Fitting an antibody to a charged, helical site on an SCP2 domain protein

A surface that mixes acidic and basic side chains with small hydrophobic patches poses an awkward chemical problem: a binder must cover the patches while compensating the polar groups it takes out of water. The largely helical site on this SCP2 domain-containing protein from Advenella is such a surface. Everything said here about structures and binding comes from computation, not measurement.

Target: MLSDEDIIAVWPARLADREHLVWKGRHLKTSFLFALGERRYLVAIREGQMHVRAASTIVMPQWDFALRADEHVWHAFFQPVPPPEYHDLLAMMKCRRLIIEGNIYAFMSHLLFFKALFTLLRSTEK

Starting antibody Fv: VH: EVQLEESGGGLVTPGGSLRLSCAASGYTFSDYNMSWVRQTPEKRLEWVAFIRSIGGRTSYPDTVKGRFTISRDDAKNTLYLQMSSLQSEDTAMYYCTRTKYLAMDYWGRGTTLTVSS VL: QAVVTQESALTTSPGETVTLTCRSSTGAITLQEAVNWVQEKPDHLFTGLIGATVKRFAGVPVRFSGSLIGGKAALTITGAQTEDEAIYFCALTTNFRFVFGGGTKLTVL

Computed backbone of the complex, before any changes:
């Protein structure tokens, strides 16, 4: 199960190690809600870098879009070798295990960036 | 086994210039960001330069900005620090470091720079 | 620029748990600042221990752990060993800029 430390500290550090990915996201200026059941995080992307805060620490948090799933869905996605239909963000959306809400333009226009970004939380080490 | 080996240190007079080199082996050099860190005679650690693996973006503290230039040659697995306008406070042991998790996981053994009249 | 402060020296015994701390002059350290820990042994042997506040590097013994406690960064050694006698530096990383503390000399008797 991912901890606050994994999501808030380790995830941005892994992105910082991935300069090809930082480059792909260099023009993004967006924020989104990452929800694992009741656990919610606000993720901001600027110049290919990310900053993550627990949504509970923010007064009236705002975001462009939200990615929501139950914690067990994310747990399956974050396995080193995920099960079929849990391996990809779009596969989980197609089966309605993952819900996307709000202004999805940034997500769809940079889909490969976001797919790679979420794989950084898998336990496989670079 | 990751290995970082610095060279090029020596004695220079104030206002002088020197280039440090760091030979890297045991990993895919081009995949990693790199830094130079120095330890002063007072045993304080000071970061002096950072370079990204892609795009050649660099950063420096104000104390060395404009005087030091970090660069890399990925084909030769080599990191460089070009230093100019050297001052006595630049006297230190200089370490080549590999960056991972916004930290320095592997360090070389260092090379000494002495700036003295 | 932030000043990062550490204990100058601590003494422990083999088998004991010891915690080294790291404080920032600009306020409480949060998960927003990446904290790293580095060990220096004689003769200028530097080894990274912890990055991203909590992540042990490969080969670092599990007795080392990083955390935040009461607005300070902490390095905890659970069951100190005689070979852990060293100088330990913390650093704060923001925007690819690094600020080191003054180092803590840990003595294990």
């Amino acid at each position: 199960m991912l901890s606050d430390e994994d999501i808030i500290a380790v995830w941005p550090a892994r992105l910082a190690d991935r300069e090809h990915l930082v480059w792909k996201g260099r023009h993004l200026k967006t924020s989104f809600l990452f929800a694992l059941g009741e656990r919610r995080y606000l993720v901001a992307i600027r110049e290919g870098q990310m900053h993550v805060r627990a949504a509970s620490t923010i007064v009236m948090p705002q975001w462009d879009f939200a990615l929501r799933a139950d914690e067990h869905v994310w747990h399956a996605f974050f396995q080193p070798v995920p099960p079929p239909e849990y391996h990809d963000l779009l596969a989980m959306m197609k089966c309605r295990r993952l819900i996307i809400e709000g202004n999805i333009y940034a997500f769809m226009s940079h889909l490969l960036f976001f797919k790679a970004l979420f794989t950084l939380l898998r336990s496989t080490e670079k | 086994e990751v290995q970082l080996e610095e060279s090029g240190g020596g004695l220079v007079t104030p206002g002088g210039s020197l280039r440090l080199s760091c030979a890297a082996s045991g990993y895919t050099f081009s995949d990693y960001n790199m830094s130079w860190v120095r330890q002063t005679p007072e045993k304080r650690l000071e970061w002096v330069a950072f370079i990204r693996s892609i795009g050649g973006r660099t950063s420096y503290p104000d104390t060395v900005k404009g005087r030091f230039t970090i660069s890399r040659d990925d084909a030769k697995n080599t990191l460089y620090l070009q230093m100019s306008s050297l001052q006595s406070e630049d006297t230190a042991m200089y370490y080549c470091t590999r960056t991972k998790y916004l930290a320095m996981d592997y360090w070389g053994r260092g090379t000494t720079l002495t700036v003295s009249s | 620029q932030a000043v990062v402060t550490q204990e100058s020296a601590l003494t422990t015994s083999p088998g004991e748990t010891v915690t080294l701390t790291c404080r920032s002059s600009t306020g409480a350290i949060t998960l927003q600042e990446a904290v790293n820990w580095v060990q220096e042994k004689p003769d200028h042997l530097f080894t990274g221990l912890i990055g991203a506040t909590v992540k042990r590097f490969a080969g670092v013994p599990v007795r080392f752990s990083g955390s935040l406690i009461g607005g300070k960064a902490a390095l905890t050694i659970t069951g100190a060993q005689t070979e852990d006698e060293a100088i330990y530096f913390c650093a704060l990383t923001t925007n690819f800029r690094f600020v080191f503390g003054g180092g803590t000399k840990l003595t294990v008797l």

Numbering runs sequentially along each chain. Antibody residues are marked VH or VL, and unmarked ones belong to the target. Each variant is built on and compared with the parent, the best design so far.

Problem: Is VL Val54Asn predicted to make the antibody attach better?

Solution: No, far less well. In the parent, this CDR-L2 valine rests against Glu5. With a polar amide there, no reliable complex emerges, and the loss of one small contact hardly explains so large a drop.

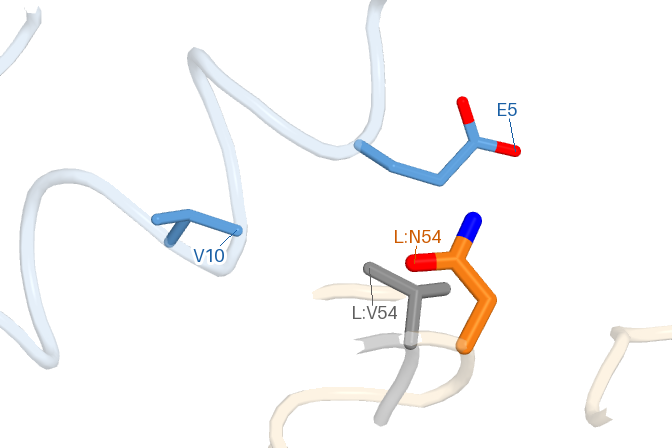
VL Val54Asn near Glu5 and Val10, with the old side chain gray, the new one orange and target residues blue. Only one of the repeated predictions is pictured each time, with dashes for its possible hydrogen bonds; only those that persist from model to model count as bonds in the text.

Problem: Is VH Tyr101Asn + VL Leu31Ile a predicted gain in affinity?

Solution: No, predicted affinity falls sharply. VH Tyr101 in CDR-H3 lies against Ala13 and Arg14, hydrogen bonds to Arg14 and Glu125, and bonds to Asp17 through its backbone. VL Leu31 in CDR-L1 touches Glu5 and Ile8. Asparagine probably cannot match the ring's reach, but the variant's placement is uncertain and either substitution could be responsible.

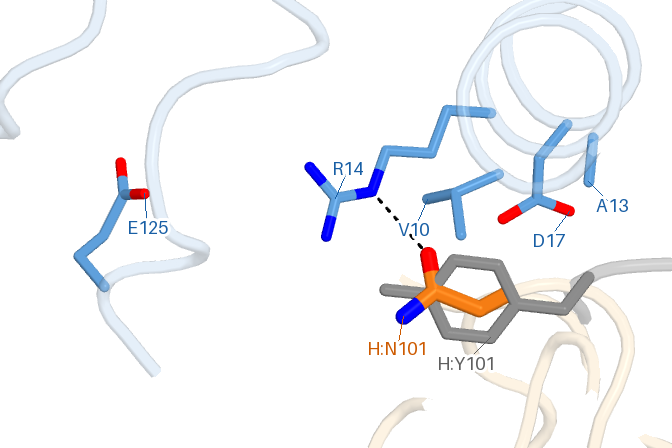
VH Tyr101Asn with Val10, Ala13, Arg14, Asp17 and Glu125.

Problem: Does VH Ser53Lys + VH Ile54Arg + VH Lys100Asn + VL Lys55Val improve modelled binding?

Solution: No, it makes it much worse. In the parent, VH Ser53 grazes Glu19, VH Ile54 leans on Glu19 and His20, and VH Lys100 bonds to the Lys126 backbone. Removing VL Lys55 from beside the like-charged Arg14 might seem helpful, but with no dependable pose the four effects cannot be separated.

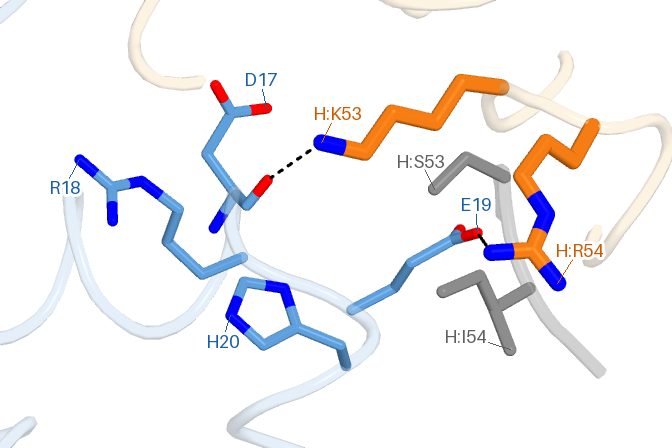
VH Ser53Lys + VH Ile54Arg with Asp17, Arg18, Glu19 and His20.

Problem: What is the computed verdict on VH Tyr32Lys + VH Ser53Met + VH Tyr101Glu + VL Leu31Met: help, hindrance or neither?

Solution: A major hindrance. The complex cannot be modelled with confidence. VH Tyr32 and VH Ser53 have little contact to lose, whereas VL Leu31 and VH Tyr101 are both engaged. Trading that ring for an acid near Asp17 and Glu125 is a plausible, unproven cause.

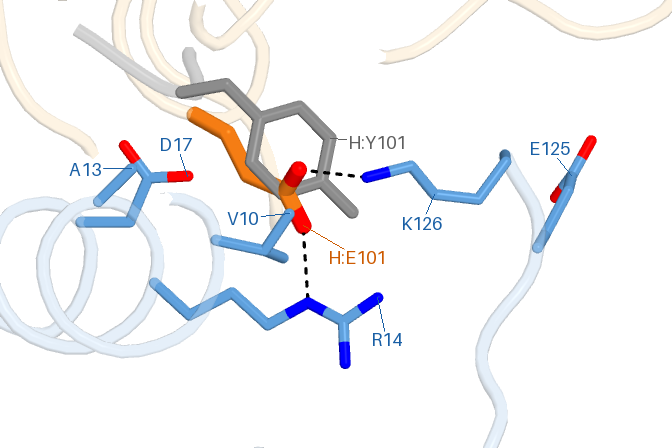
VH Tyr101Glu with Val10, Ala13, Arg14, Asp17, Glu125 and Lys126.

Problem: Is VH Ile54Phe + VH Lys100Arg a better, worse or equivalent predicted binder?

Solution: Better, and it becomes the parent. The phenylalanine in CDR-H2 keeps isoleucine's contacts with Glu19 and His20 and also reaches Trp23. The arginine exchanges a hydrogen bond to the Lys126 backbone for a salt bridge with Glu125. Aromatic packing and charge pairing both suit this surface, and either may account for the gain.

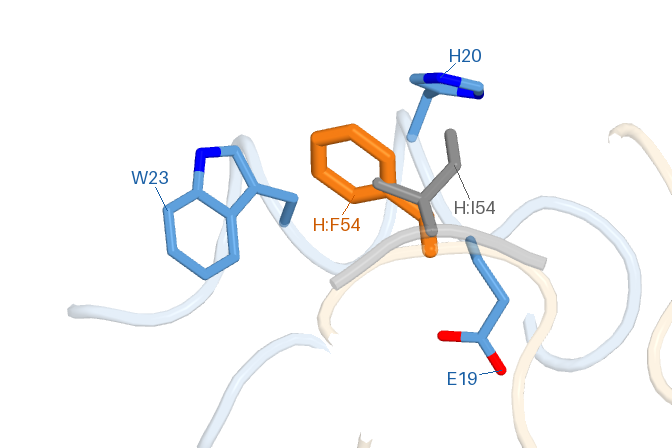
VH Ile54Phe with Glu19, His20 and Trp23.

Problem: After VH Gly55Arg, is the antibody expected to attach better?

Solution: Yes, and the substitution is kept. Glycine makes no lasting contact, while arginine lies against Trp23, whose broad ring suits a long, cationic side chain. VH Arg57 also gains a salt bridge with Glu19, although VH Asn33 lets go of Glu19 and VH Arg100 loses its bridge to Glu125. Covering more of the tryptophan is a likely source of the improvement.

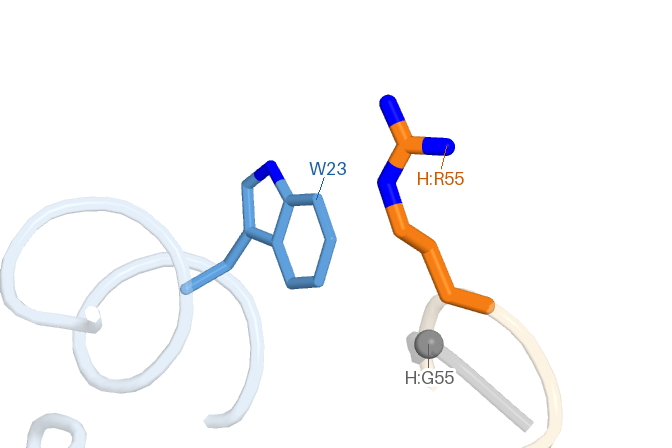
VH Gly55Arg with Trp23.

Problem: Does VH Asn33Lys + VH Thr99Ile + VH Leu102Phe + VH Ala103Gly raise predicted affinity?

Solution: Yes, and all four pass into the new parent. VH Lys33 in CDR-H1 keeps the bond to the Ala16 backbone and adds packing and a salt bridge with Glu19. VH Phe102 extends leucine's coverage of Ala13 and Ala16 to Pro12, a nonpolar patch well suited to a ring. VH 99 still only brushes Asp17, and VH 103 stays out of contact.

Nearby, VH Ser53 gains a backbone bond to Glu19 and VH Arg100 pairs with Asp17. The VH Arg57 bridge disappears, as do the contacts of VL Ala52 with Val10 and VL Phe96 with Ala16. No single substitution can claim the credit.

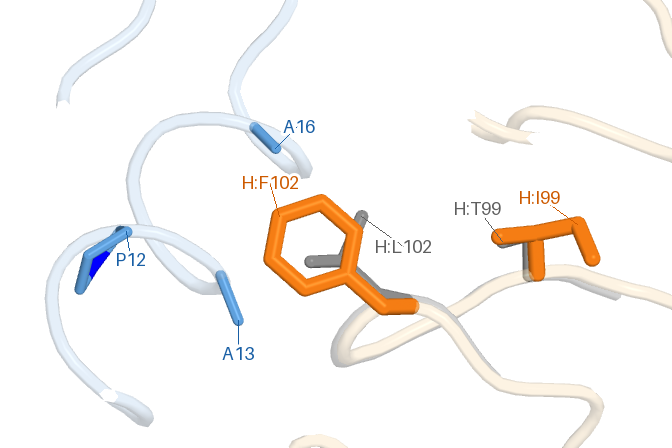
VH Leu102Phe + VH Thr99Ile with Pro12, Ala13 and Ala16.

Problem: Does VH Arg52Lys + VH Ser53Thr improve predicted binding?

Solution: No, it is roughly neutral, so the parent stays. Lysine still touches Glu19 but lacks arginine's salt bridge, and VH Arg100 parts from Asp17. Threonine keeps the backbone bond to Glu19 and adds packing and another hydrogen bond, perhaps offsetting those losses.

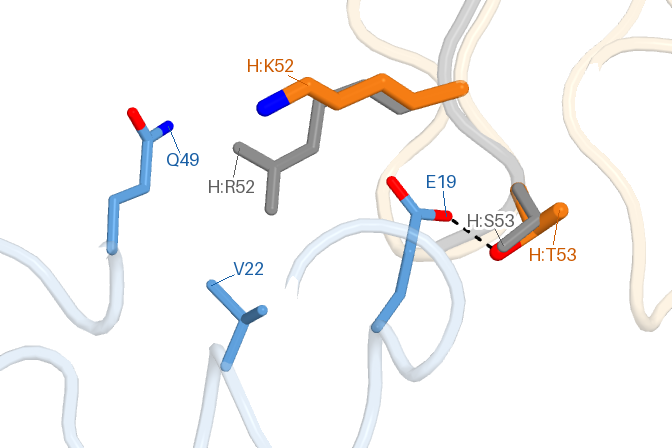
VH Arg52Lys + VH Ser53Thr with Glu19, Val22 and Gln49.

Problem: Is VH Lys33Asn + VL Thr94Asn computed to help, to hinder or neither?

Solution: Neither, really. The restored asparagine touches Glu19 and replaces the salt bridge with a hydrogen bond. Its bond to Ala16 is gone, as is the VH Ser53 bond to Glu19, while VL Phe96 picks up Gln49. VL 94 in CDR-L3 has no stable contact either way. The parent keeps its lysine, but that charge appears dispensable.

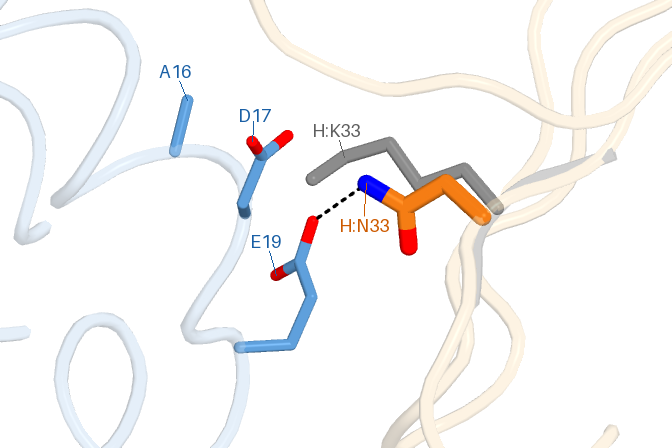
VH Lys33Asn with Ala16, Asp17 and Glu19.

Problem: How does VH Tyr101Gln + VL Leu31Ile rate as a predicted binder?

Solution: Far worse. In this parent, the tyrosine lies against Ala13, Arg14 and Lys126 and hydrogen bonds to Arg14 and the Lys126 backbone. Glutamine retains only the main-chain bond to Asp17, which needs no particular side chain. VL Ile31 keeps Ile8 and swaps Glu5 for Ala9. That shift looks modest, making the missing ring the likelier cause.

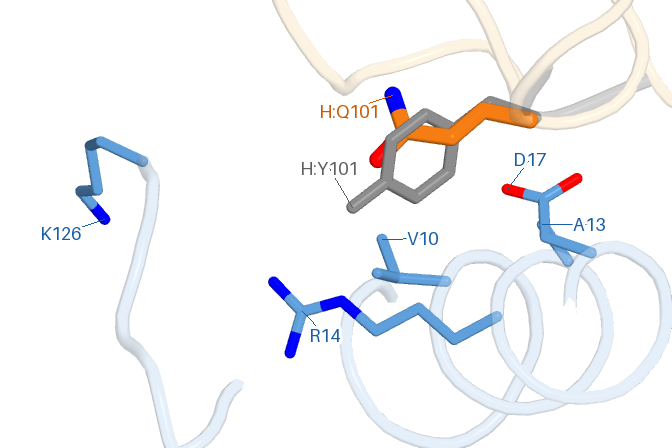
VH Tyr101Gln with Val10, Ala13, Arg14, Asp17 and Lys126.

Problem: Is attachment expected to improve after VH Ser53Arg + VH Phe54Tyr + VH Tyr101Phe + VL Leu31Gln?

Solution: No, it is predicted to be far weaker. The substitutions fall on the parent's contacts with Glu19 and Trp23, the hydrogen bonds of VH Tyr101, and the packing on Glu5 and Ile8. No trustworthy pose remains to show which matters.

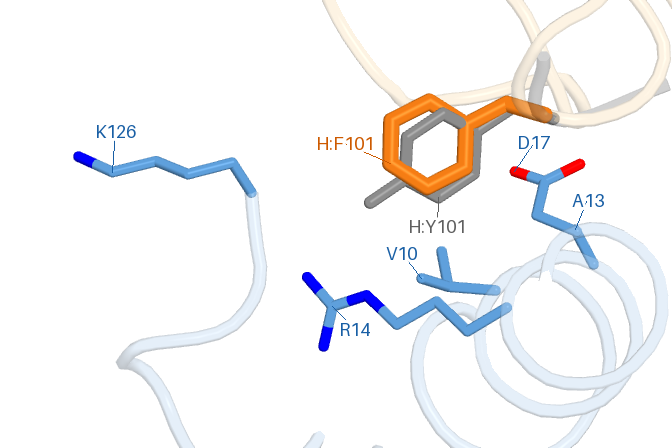
VH Tyr101Phe, laid onto the parent's pose, with Val10, Ala13, Arg14, Asp17 and Lys126.

Problem: Is VL Leu31Glu modelled as a gain-of-affinity substitution?

Solution: No, it greatly reduces modelled affinity. Glutamate still touches Ile8 but no longer Glu5, and its charge, near Asp4 and Glu5, is probably repelled. VL Gln32 moves its hydrogen bond from the Val52 backbone to His51. Further off, VH Arg100 loses its bridge to Asp17 and VH Tyr101 its packing on Lys126.

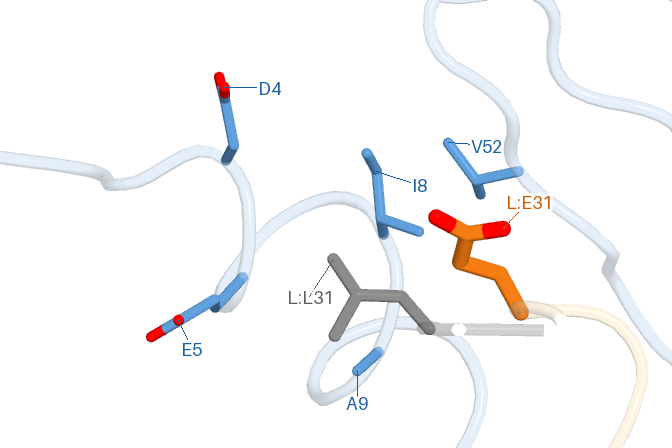
VL Leu31Glu with Asp4, Glu5, Ile8, Ala9 and Val52.

Problem: Does VH Ser53Lys + VH Tyr101Phe improve computed binding?

Solution: No, it makes it worse. Lysine keeps the backbone bond to Glu19 and adds packing there. Phenylalanine preserves the packing on Ala13 and Arg14 and the backbone bond to Asp17, but loses the hydrogen bond to Arg14 and all contact with Lys126. The VH Arg100 bridge to Asp17 also breaks. This suggests that the tyrosine's hydroxyl matters, though the lysine may share the blame.

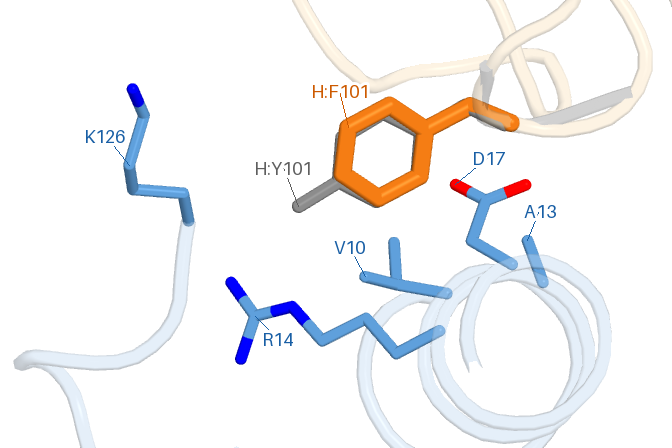
VH Tyr101Phe with Val10, Ala13, Arg14, Asp17 and Lys126.

Problem: What is the predicted verdict on VH Phe102Lys + VL Ile29Leu?

Solution: Neither help nor hindrance, and the parent stands. Lysine touches Ala13 but gives up Pro12 and Ala16. VH Lys33 loses its salt bridge with Glu19 and VH Tyr101 its contact with Ala13. VL 29 stays out of contact, while VL Leu31 gains Ala9. The contacts do not explain why these losses cost so little.

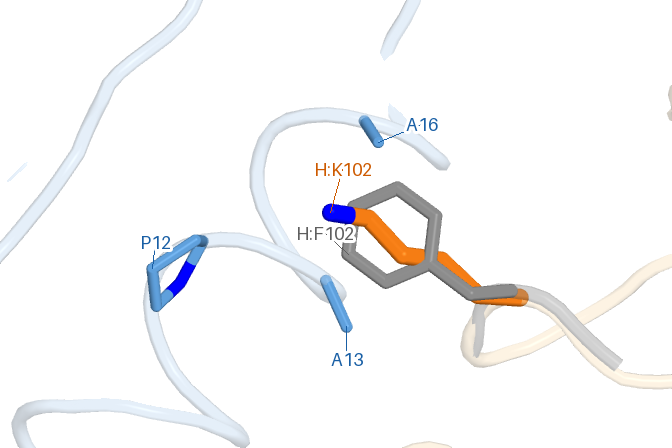
VH Phe102Lys with Pro12, Ala13 and Ala16.

Problem: Is VL Leu31His a better, worse or equivalent binder in the model?

Solution: Equivalent, so it is not kept. Like glutamate, histidine holds Ile8 and releases Glu5, which suggests that glutamate's problem is its charge. VH Arg100 switches from Asp17 to Glu125 and VL Gln32 gains contact with Arg53, while the bonds from VH Ser53 to Glu19 and from VH Tyr101 to Lys126 are lost.

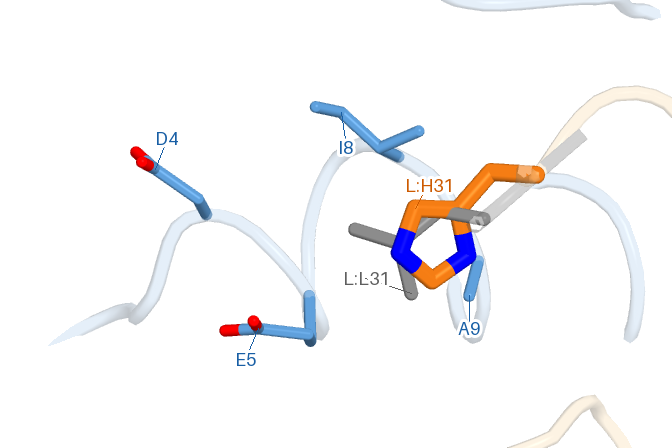
VL Leu31His with Asp4, Glu5, Ile8 and Ala9.

The best design overall carries VH Asn33Lys + Ile54Phe + Gly55Arg + Thr99Ile + Lys100Arg + Leu102Phe + Ala103Gly, with VL unchanged. It is predicted to bind far better than the start, through a confidently modelled interface.

Final design: VH: EVQLEESGGGLVTPGGSLRLSCAASGYTFSDYKMSWVRQTPEKRLEWVAFIRSFRGRTSYPDTVKGRFTISRDDAKNTLYLQMSSLQSEDTAMYYCTRIRYFGMDYWGRGTTLTVSS VL: QAVVTQESALTTSPGETVTLTCRSSTGAITLQEAVNWVQEKPDHLFTGLIGATVKRFAGVPVRFSGSLIGGKAALTITGAQTEDEAIYFCALTTNFRFVFGGGTKLTVL

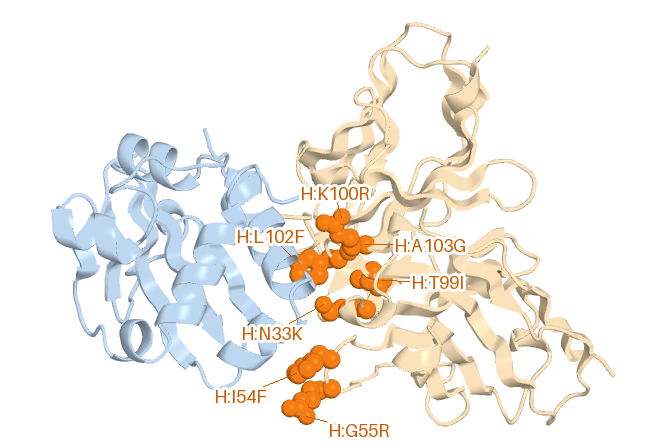
The final complex, with the target pale blue, the antibody pale orange and side chains that differ from the start as orange spheres.

The predictions favor tyrosine at VH 101, packing on Ala13 and Arg14 and making hydrogen bonds. Every variant that replaces it fares worse, although none changes it alone. They also favor covering Trp23 with arginine at VH 55, the one gain traced to a single substitution, alongside phenylalanine at VH 54.

Glu19 is best surrounded by basic or hydrogen-bonding groups at VH 33, 52 and 53, though neither of its salt bridges seems essential by itself. Arginine at VH 100 can pair with Asp17 or Glu125. Phenylalanine at VH 102 covers Pro12, Ala13 and Ala16, but that position appears tolerant.

On VL, the predictions favor leucine or histidine at 31 against Ile8, and valine at 54 against Glu5. The clearest things to avoid are an acid at VL 31, asparagine at VL 54, and combinations that remove VH Tyr101.